# Substitutions in a minibinder against an Agarivorans DUF1311 domain-containing protein

Target, the Agarivorans DUF1311 domain-containing protein: MLKIHLVSTLLVGWYVFSACAQAIDNPDAPNYLGEFEITSGKYEVALSNSDSKNVDFISEYADYHAFLDKELNKAYTLLKTALNEEEFKSLKASQRKWIAFRDSELQFINEKWNRVNFGSSYNLSRNAYKAEIIKARITQLYQYAKNYN

Starting minibinder, 68 residues: EEWKRFGFKNEEEFRRFLQTELAEKVEEIEAALDAGDEAEAARIIRQTQDELRKRGKGDPRYLLSEFV

Backbone model:
């Protein structure tokens, strides 16, 4: 459905709007990003449950982080199989730098959101902030993969 | 009365469990959380809940949640 709108606007629109609209779809490829967003959303809805106890939140966030780790590896592996050797060498270098960034951010988050600074509520914010860093990278990698079959 | 809900033989057995085994698990969970290791905290929580489930018919999440 959106493909029709994209075609009709591509000739004269703003660079930003046209780029957002046009970068998109091989309709024969799996919608990895859409499937990821659906499952990520289900985790986030479950984590919004007002009946949950602290032990439940700890367990559910651990499951969510395990899912995010699995999806990060899946998205990276898709690109590894789709890219030629030189293209993948560039992605690998980028991924190494992102891992270093992630590790530094997670350390900062762990040091800031702890029991001393925030009392008993630190764990929810800490887990949410960590999840968003990883989720953003997965989204990028699946965007890169959209044009491969 | 709570000891019956969790499958213990008597109140003394329940109190001993709370003061030893459960207290130790709570300390391990808190240490993992202090280290930022949520995966390890979750592993210990689930292990503890499984052990409580084997002892009785009560809701094991309820008992552990009183302390974590």
């Amino acid at each position: 459905m959106l493909k029709i709108h994209l075609v009709s606007t591509l000739l004269v629109g703003w660079y930003v709007f046209s780029a957002c609209a046009q970068a998109i779809d091989n309709p024969d490829a799996p919608n990895y990003l859409g499937e990821f967003e659906i499952t990520s959303g289900k985790y986030e809805v479950a984590l919004s449950n007002s009946d949950s106890k602290n032990v439940d939140f700890i367990s559910e966030y651990a499951d969510y982080h395990a899912f995010l780790d699995k999806e990060l590896n899946k998205a990276y592996t898709l690109l590894k199989t789709a890219l030629n050797e030189e293209e993948f060498k560039s992605l690998k270098a980028s991924q190494r730098k992102w891992i270093a960034f992630r590790d530094s951010e997670l350390q900062f988050i762990n040091e800031k959101w702890n029991r001393v600074n925030f009392g008993s509520s630190y764990n929810l914010s800490r887990n949410a902030y960590k999840a968003e860093i990883i989720k953003a990278r997965i989204t990028q990698l699946y965007q890169y993969a959209k044009n491969y079959n | 009365e709570e000891w019956k809900r969790f499958g213990f033989k008597n109140e003394e057995e329940f109190r001993r469990f709370l003061q030893t085994e459960l207290a130790e698990k709570v300390e391990e969970i808190e240490a993992a959380l202090d280290a930022g290791d949520e995966a390890e905290a979750a592993r210990i929580i689930r292990q503890t809940q499984d052990e409580l489930r084997k002892r009785g018919k009560g809701d094991p999440r309820y008992l552990l949640s009183e302390f974590v």

The site spans the target's loop and helix from Lys53 to Asp63, where hydrophobic Val55 and Ile58 sit among polar residues, and a neighbouring patch around Arg126. All structures and binding effects here are computed, and none is measured. Every substitution is made in the binder, on the best design so far, called the working design.

## Round 1: glutamate 38 to isoleucine

Glu38, in helix 3, forms salt bridges with target Arg126 and Lys130 and packs against Asn127. With isoleucine, predicted binding appears enhanced, and this becomes the working design. Ile38 lies against target Ile58, Tyr61, Ala62 and Asn127, while binder Asp34 gains hydrogen bonds to target Tyr122 and Arg126. Covering this largely nonpolar patch probably outweighs the lost salt bridges.

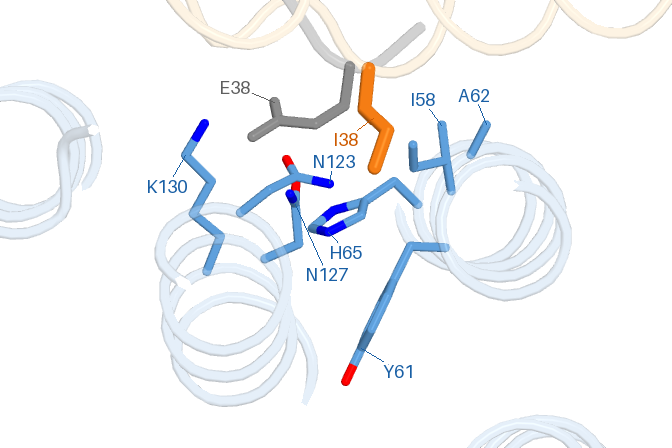
Glutamate 38 (old side chain, gray) to isoleucine (new, orange), with target residues in blue, including Ile58, Tyr61, Ala62 and Asn127. Dashes in these pictures mark polar contacts in a single prediction; a bond that most other predictions lack is treated as absent in the text.

## Round 2: glutamate 24 to arginine, leucine 33 to valine, glutamine 49 to lysine

Leu33, in helix 2, packs against target Ile58 and Asn123, and its backbone bonds to Arg126. Binder Glu24 has no lasting contact, and Gln49 grazes target Val55. The model predicts improved binding, and all three carry forward. Val33 keeps leucine's contacts and adds target Tyr122, while Arg24 and Lys49 make no steady contact. Binder Arg46 and Tyr62 let go of target Asp63 and Lys53, respectively. No single substitution can be credited.

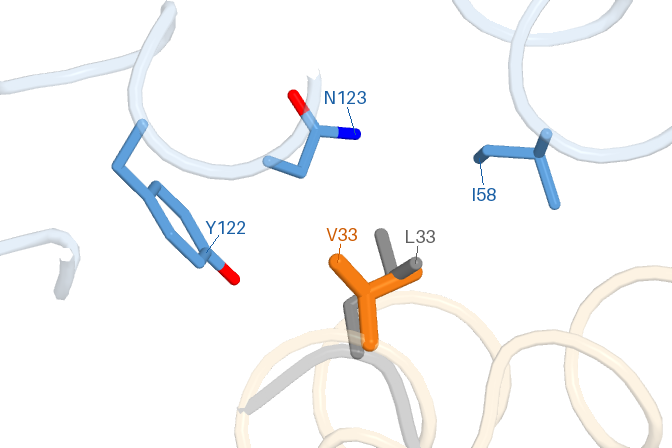
Leucine 33 to valine, with target Ile58, Tyr122 and Asn123.

## Round 3: aspartate 34 to tyrosine, valine 68 to tyrosine

Asp34 pairs with target Arg115 and hydrogen-bonds to Tyr122 and Arg126. The binder's last residue, Val68, rests on target Val55 and bonds through its backbone to Asn54. Predicted affinity is severely compromised, and both are dropped. Tyr34 loses the salt bridge; Tyr68 loses the backbone bond and spreads over target Lys53, Val55 and Asp56. Binder Ile45 and Arg61 also lose contacts, so the added bulk may unseat the interface.

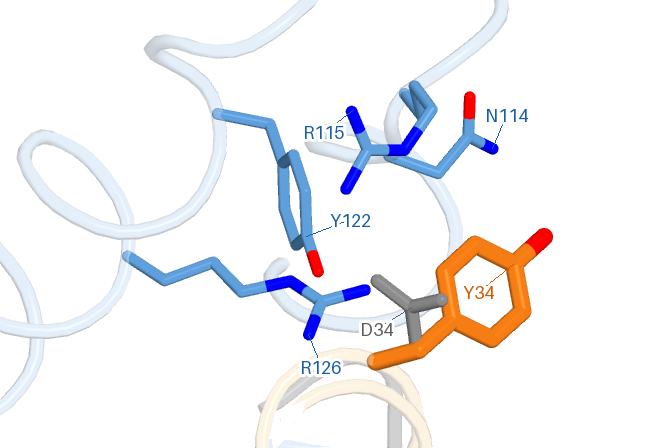
Aspartate 34 to tyrosine, with target Arg115, Tyr122 and Arg126.

## Round 4: phenylalanine 67 to tyrosine

Phe67, in helix 4, has no lasting target contact. With tyrosine, modelled binding appears enhanced, and the substitution is kept. Tyr67 also stays clear of the target, so contacts do not explain the gain.

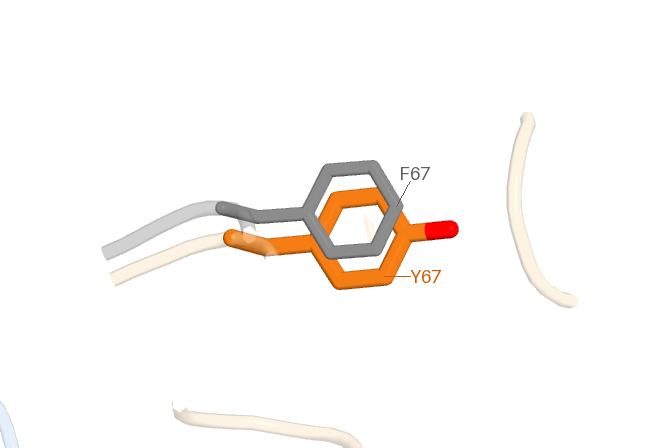
Phenylalanine 67 to tyrosine, with no target residue near enough to draw.

## Round 5: glutamate 30 to aspartate

Glu30, in helix 2, brushes target Arg115 and Tyr122. The model predicts impaired binding, so glutamate stays. The shorter Asp30 grazes only Arg115, and binder Asp34 loses its backbone bond to target Tyr122, which may account for the decline.

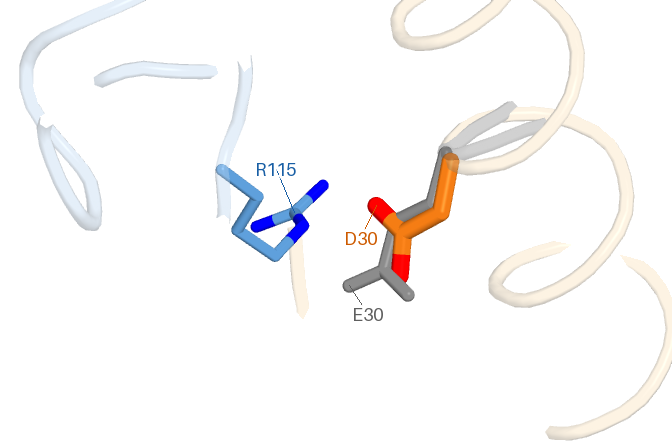
Glutamate 30 to aspartate, with target Arg115.

## Round 6: isoleucine 29 to serine

Ile29, in helix 2, makes only glancing contact with target Ile58. Predicted affinity falls sharply, and serine is discarded. The variant has no reliable placement on the target. With so little direct contact, isoleucine perhaps matters for the packing of the binder's own helices.

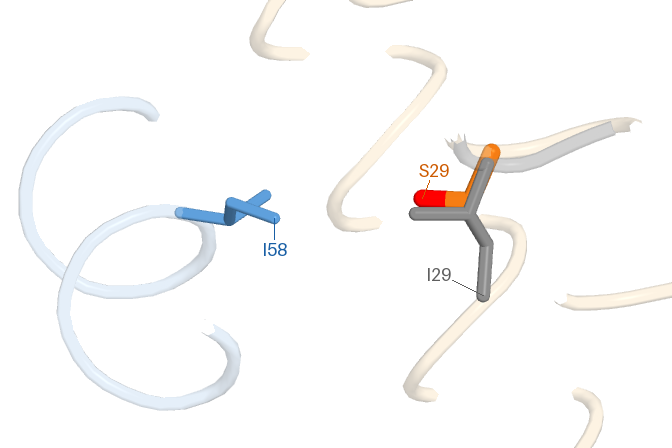
Isoleucine 29 to serine, overlaid on the earlier design's pose, with target Ile58.

## Round 7: leucine 64 to isoleucine

Leu64, in helix 4, lightly touches target Val55. With isoleucine, predicted binding appears greatly diminished, so leucine stays. Ile64 touches Val55 just as lightly, leaving the loss unexplained by contacts. Branching next to the backbone may suit this helix poorly.

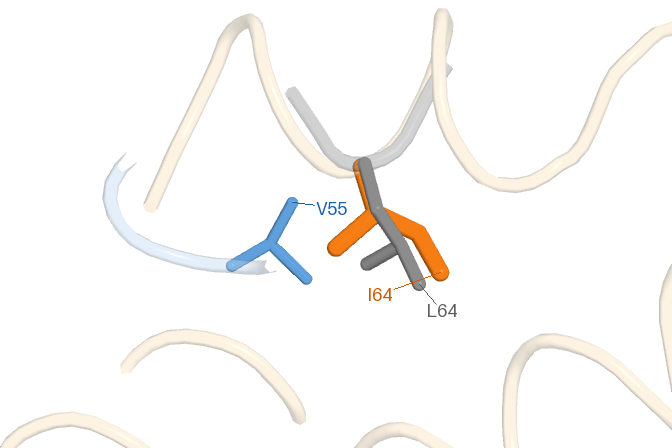
Leucine 64 to isoleucine, with target Val55.

## Round 8: isoleucine 45 to serine

Ile45, in helix 3, packs against target Val55 and Ile58. The model predicts heavily impaired binding, and serine is discarded. The binder adopts a different pose, with Ser45 hydrogen-bonded to target Asp103. Losing a fitted hydrophobic side chain probably removes an anchor for the original site.

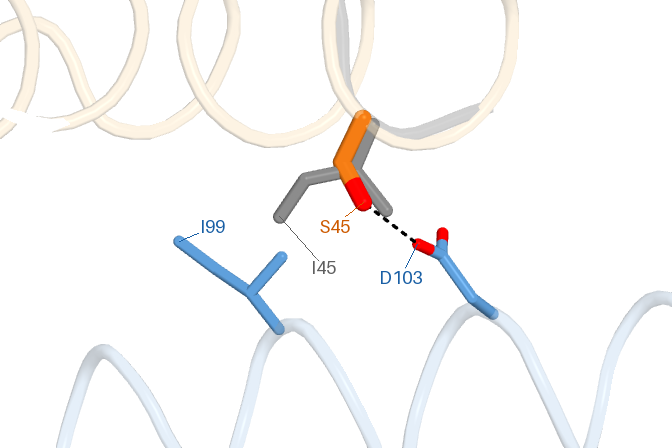
Isoleucine 45 to serine, with the old binder overlaid on the new pose beside target Ile99 and Asp103.

## Round 9: isoleucine 38 to tryptophan

Ile38 sits against target Ile58, Ala62 and Asn127. Predicted affinity is badly compromised, so isoleucine stays. Trp38 keeps those contacts, adds target Asn123 and hydrogen-bonds to Asn127. However, binder Val33 loses target Asn123, and binder Asp34 its backbone bond to target Tyr122. The large ring seems to crowd its neighbours.

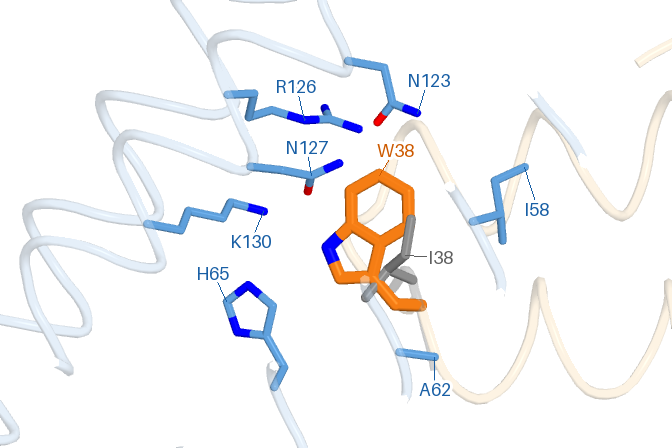
Isoleucine 38 to tryptophan, with target Ile58, Ala62, Asn123 and Asn127.

## Round 10: isoleucine 38 to glutamate, valine 68 to isoleucine

Ile38 covers the patch around target Ala62, while Val68 contacts target Asn54 and Val55. With this pair, modelled binding appears diminished, and neither is kept. Glu38 regains its salt bridge to target Arg126 but leaves Ile58 and Ala62, and Ile68 loses target Val55. Lost hydrophobic packing fits round 1, though either substitution could contribute.

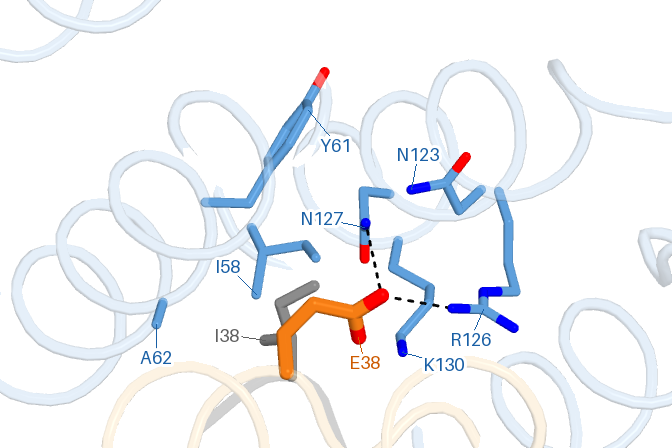
Isoleucine 38 to glutamate, with target Ile58, Ala62, Arg126 and Asn127.

## Round 11: glutamate 30 to leucine, aspartate 34 to glutamate

Glu30 skims target Arg115 and Tyr122, while Asp34 bonds to both and to Arg126. The model predicts improved binding, and both enter the working design. Leu30 has no lasting target contact, and Glu34 only grazes target Arg126, so contacts do not explain the gain. Both new residues favor helices more than aspartate does, and the pair may steady helix 2.

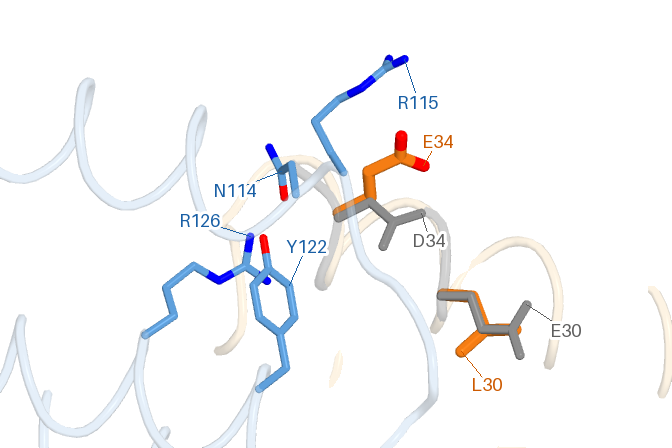
Aspartate 34 to glutamate and glutamate 30 to leucine, with target Arg115, Tyr122 and Arg126.

## Round 12: serine 65 to isoleucine

Ser65, in helix 4, packs against target Lys53. Predicted affinity drops steeply, so serine stays. Ile65 still meets Lys53, but binder Arg61 loses its hydrogen bond to the backbone of target Asp51. The bulkier side chain may disturb the fit against this polar loop.

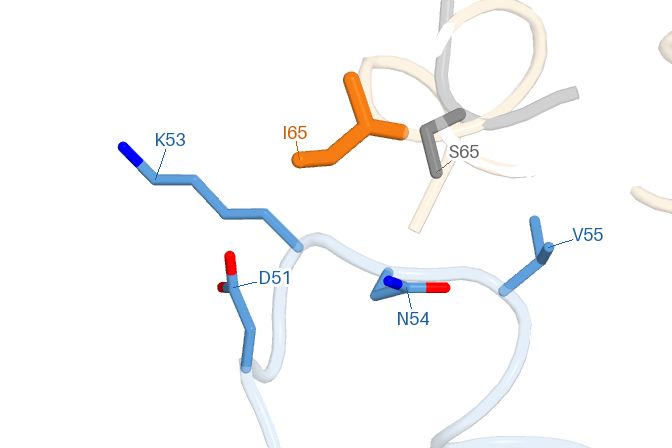
Serine 65 to isoleucine, with target Asp51, Lys53, Asn54 and Val55.

## Round 13: isoleucine 38 to serine, arginine 61 to alanine

Ile38 now packs against target Ala62. Arg61, in helix 4, forms a salt bridge with target Asp56 and bonds to the backbone of Asp51. With this pair, predicted binding appears greatly diminished, and both are dropped. Ser38 keeps Ala62 and hydrogen-bonds to target Asn127, while Ala61 loses both of arginine's bonds. Binder Lys49 takes up target Asp56, apparently without compensating. The two substitutions' effects cannot be separated.

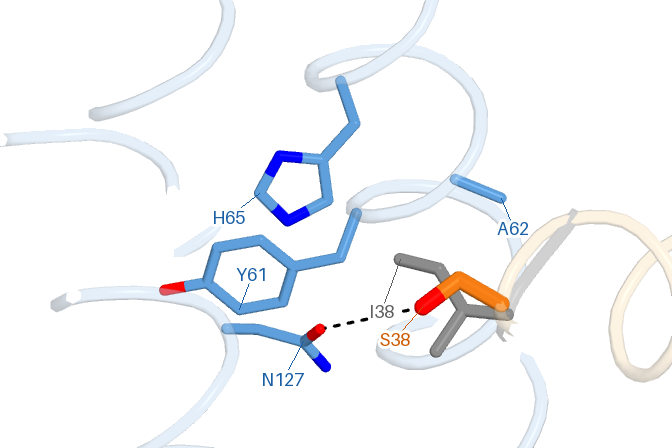
Isoleucine 38 to serine, with target Tyr61, Ala62, His65 and Asn127.

## Round 14: aspartate 50 to glutamate

Asp50, in helix 3, makes no persistent target contact. The model predicts essentially unaltered binding, and aspartate is retained. Glu50 is likewise out of contact and carries the same charge, which probably explains the tolerance.

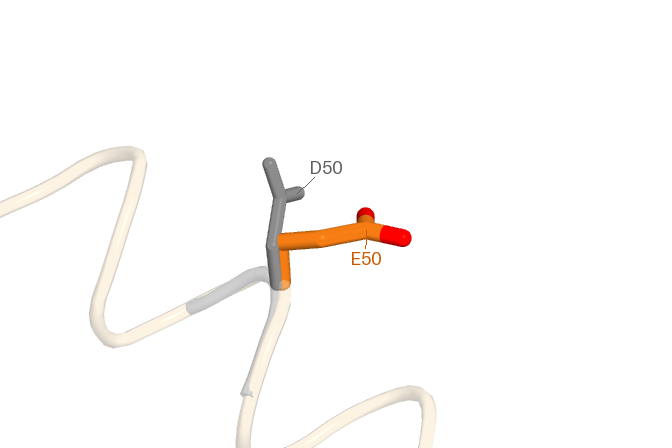
Aspartate 50 to glutamate, with no target residue near enough to draw.

## Round 15: isoleucine 45 to tyrosine

Ile45 rests on target Val55 and Ile58. Predicted affinity is severely compromised, so isoleucine stays. The model cannot place the tyrosine variant with confidence. Together with serine's result, this suggests a snug hydrophobic space that serine underfills and tyrosine overfills.

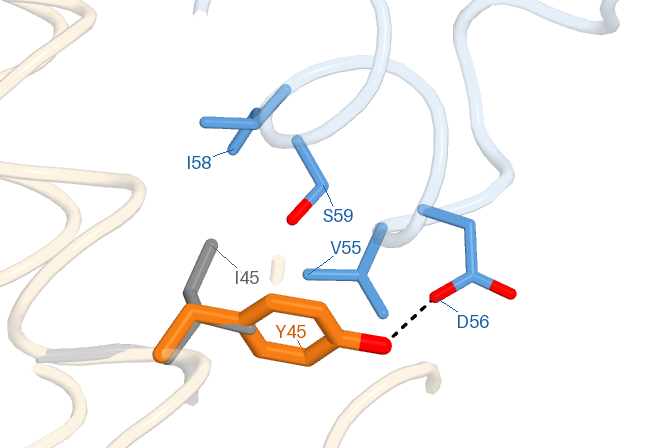
Isoleucine 45 to tyrosine, with target Val55, Asp56, Ile58 and Ser59.

## Round 16: isoleucine 29 to phenylalanine

Ile29 lies just within reach of target Ile58. With phenylalanine, modelled binding appears much diminished, and the substitution is discarded. As with serine, no dependable pose emerges. Hydrophobicity alone seems insufficient here, and size and shape probably matter too.

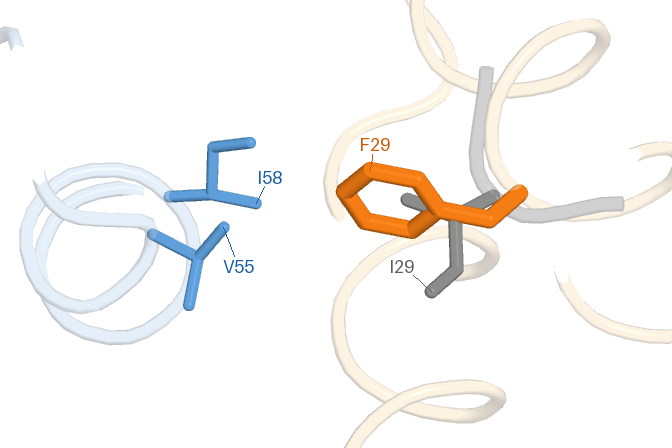
Isoleucine 29 to phenylalanine, with target Val55 and Ile58.

## Round 17: isoleucine 38 to lysine

Ile38 packs against target Ala62. The model predicts strongly impaired binding, so isoleucine stays. The variant's position on the target is uncertain. Lysine would put a charge on a nonpolar patch, near the like charges of target Arg126 and Lys130, which may be why.

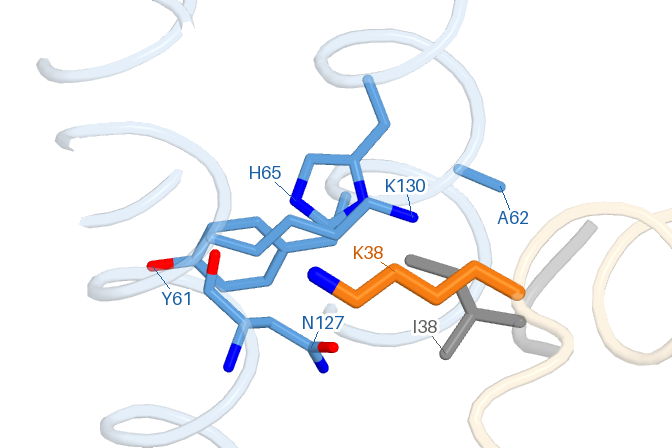
Isoleucine 38 to lysine, overlaid on the earlier design's pose, with target Ala62, Asn127 and Lys130.

## What the predictions favor

The best design is the one from round 11, carrying Arg24, Leu30, Val33, Glu34, Ile38, Lys49 and Tyr67. It is predicted to bind far better than the start, with a confidently modelled interface.

Final sequence: EEWKRFGFKNEEEFRRFLQTELARKVEEILAAVEAGDIAEAARIIRQTKDELRKRGKGDPRYLLSEYV

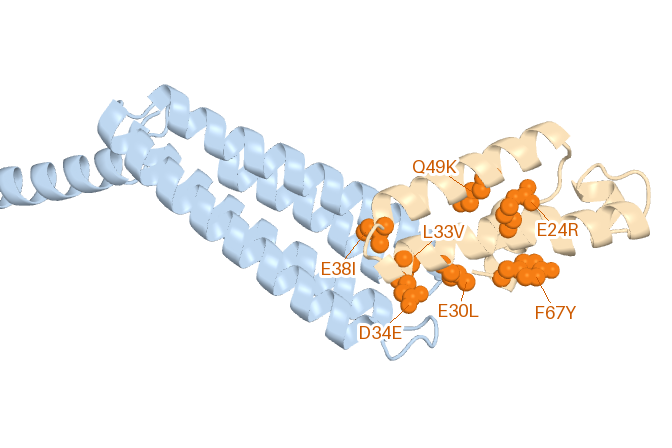
The final complex, with the target in pale blue, the binder in pale orange and side chains that differ from the start as orange spheres.

The predictions favor medium-sized aliphatic side chains over the target's hydrophobic strip. Binder Ile45 covers target Val55 and Ile58, and binder Ile38 covers target Ala62. Binder Val33 meets target Ile58 and bonds through its backbone to Arg126, while binder Leu64 and Val68 gather around target Val55, with Val68 also bonding to Asn54.

Around this strip, the favored design pairs binder Arg46 with target Asp63 and binder Arg61 with target Asp56 and the Asp51 backbone, though neither arginine is tested alone. The small binder Ser65 suits target Lys53 better than isoleucine does. Salt bridges to target Arg115, Arg126 and Lys130 appear dispensable.

The predictions argue against aromatic, small polar or charged residues at binder position 38, and against serine or aromatic rings at 29 and 45. Binder Ile29 and Leu64 are worth keeping even when their contact with the target looks slight.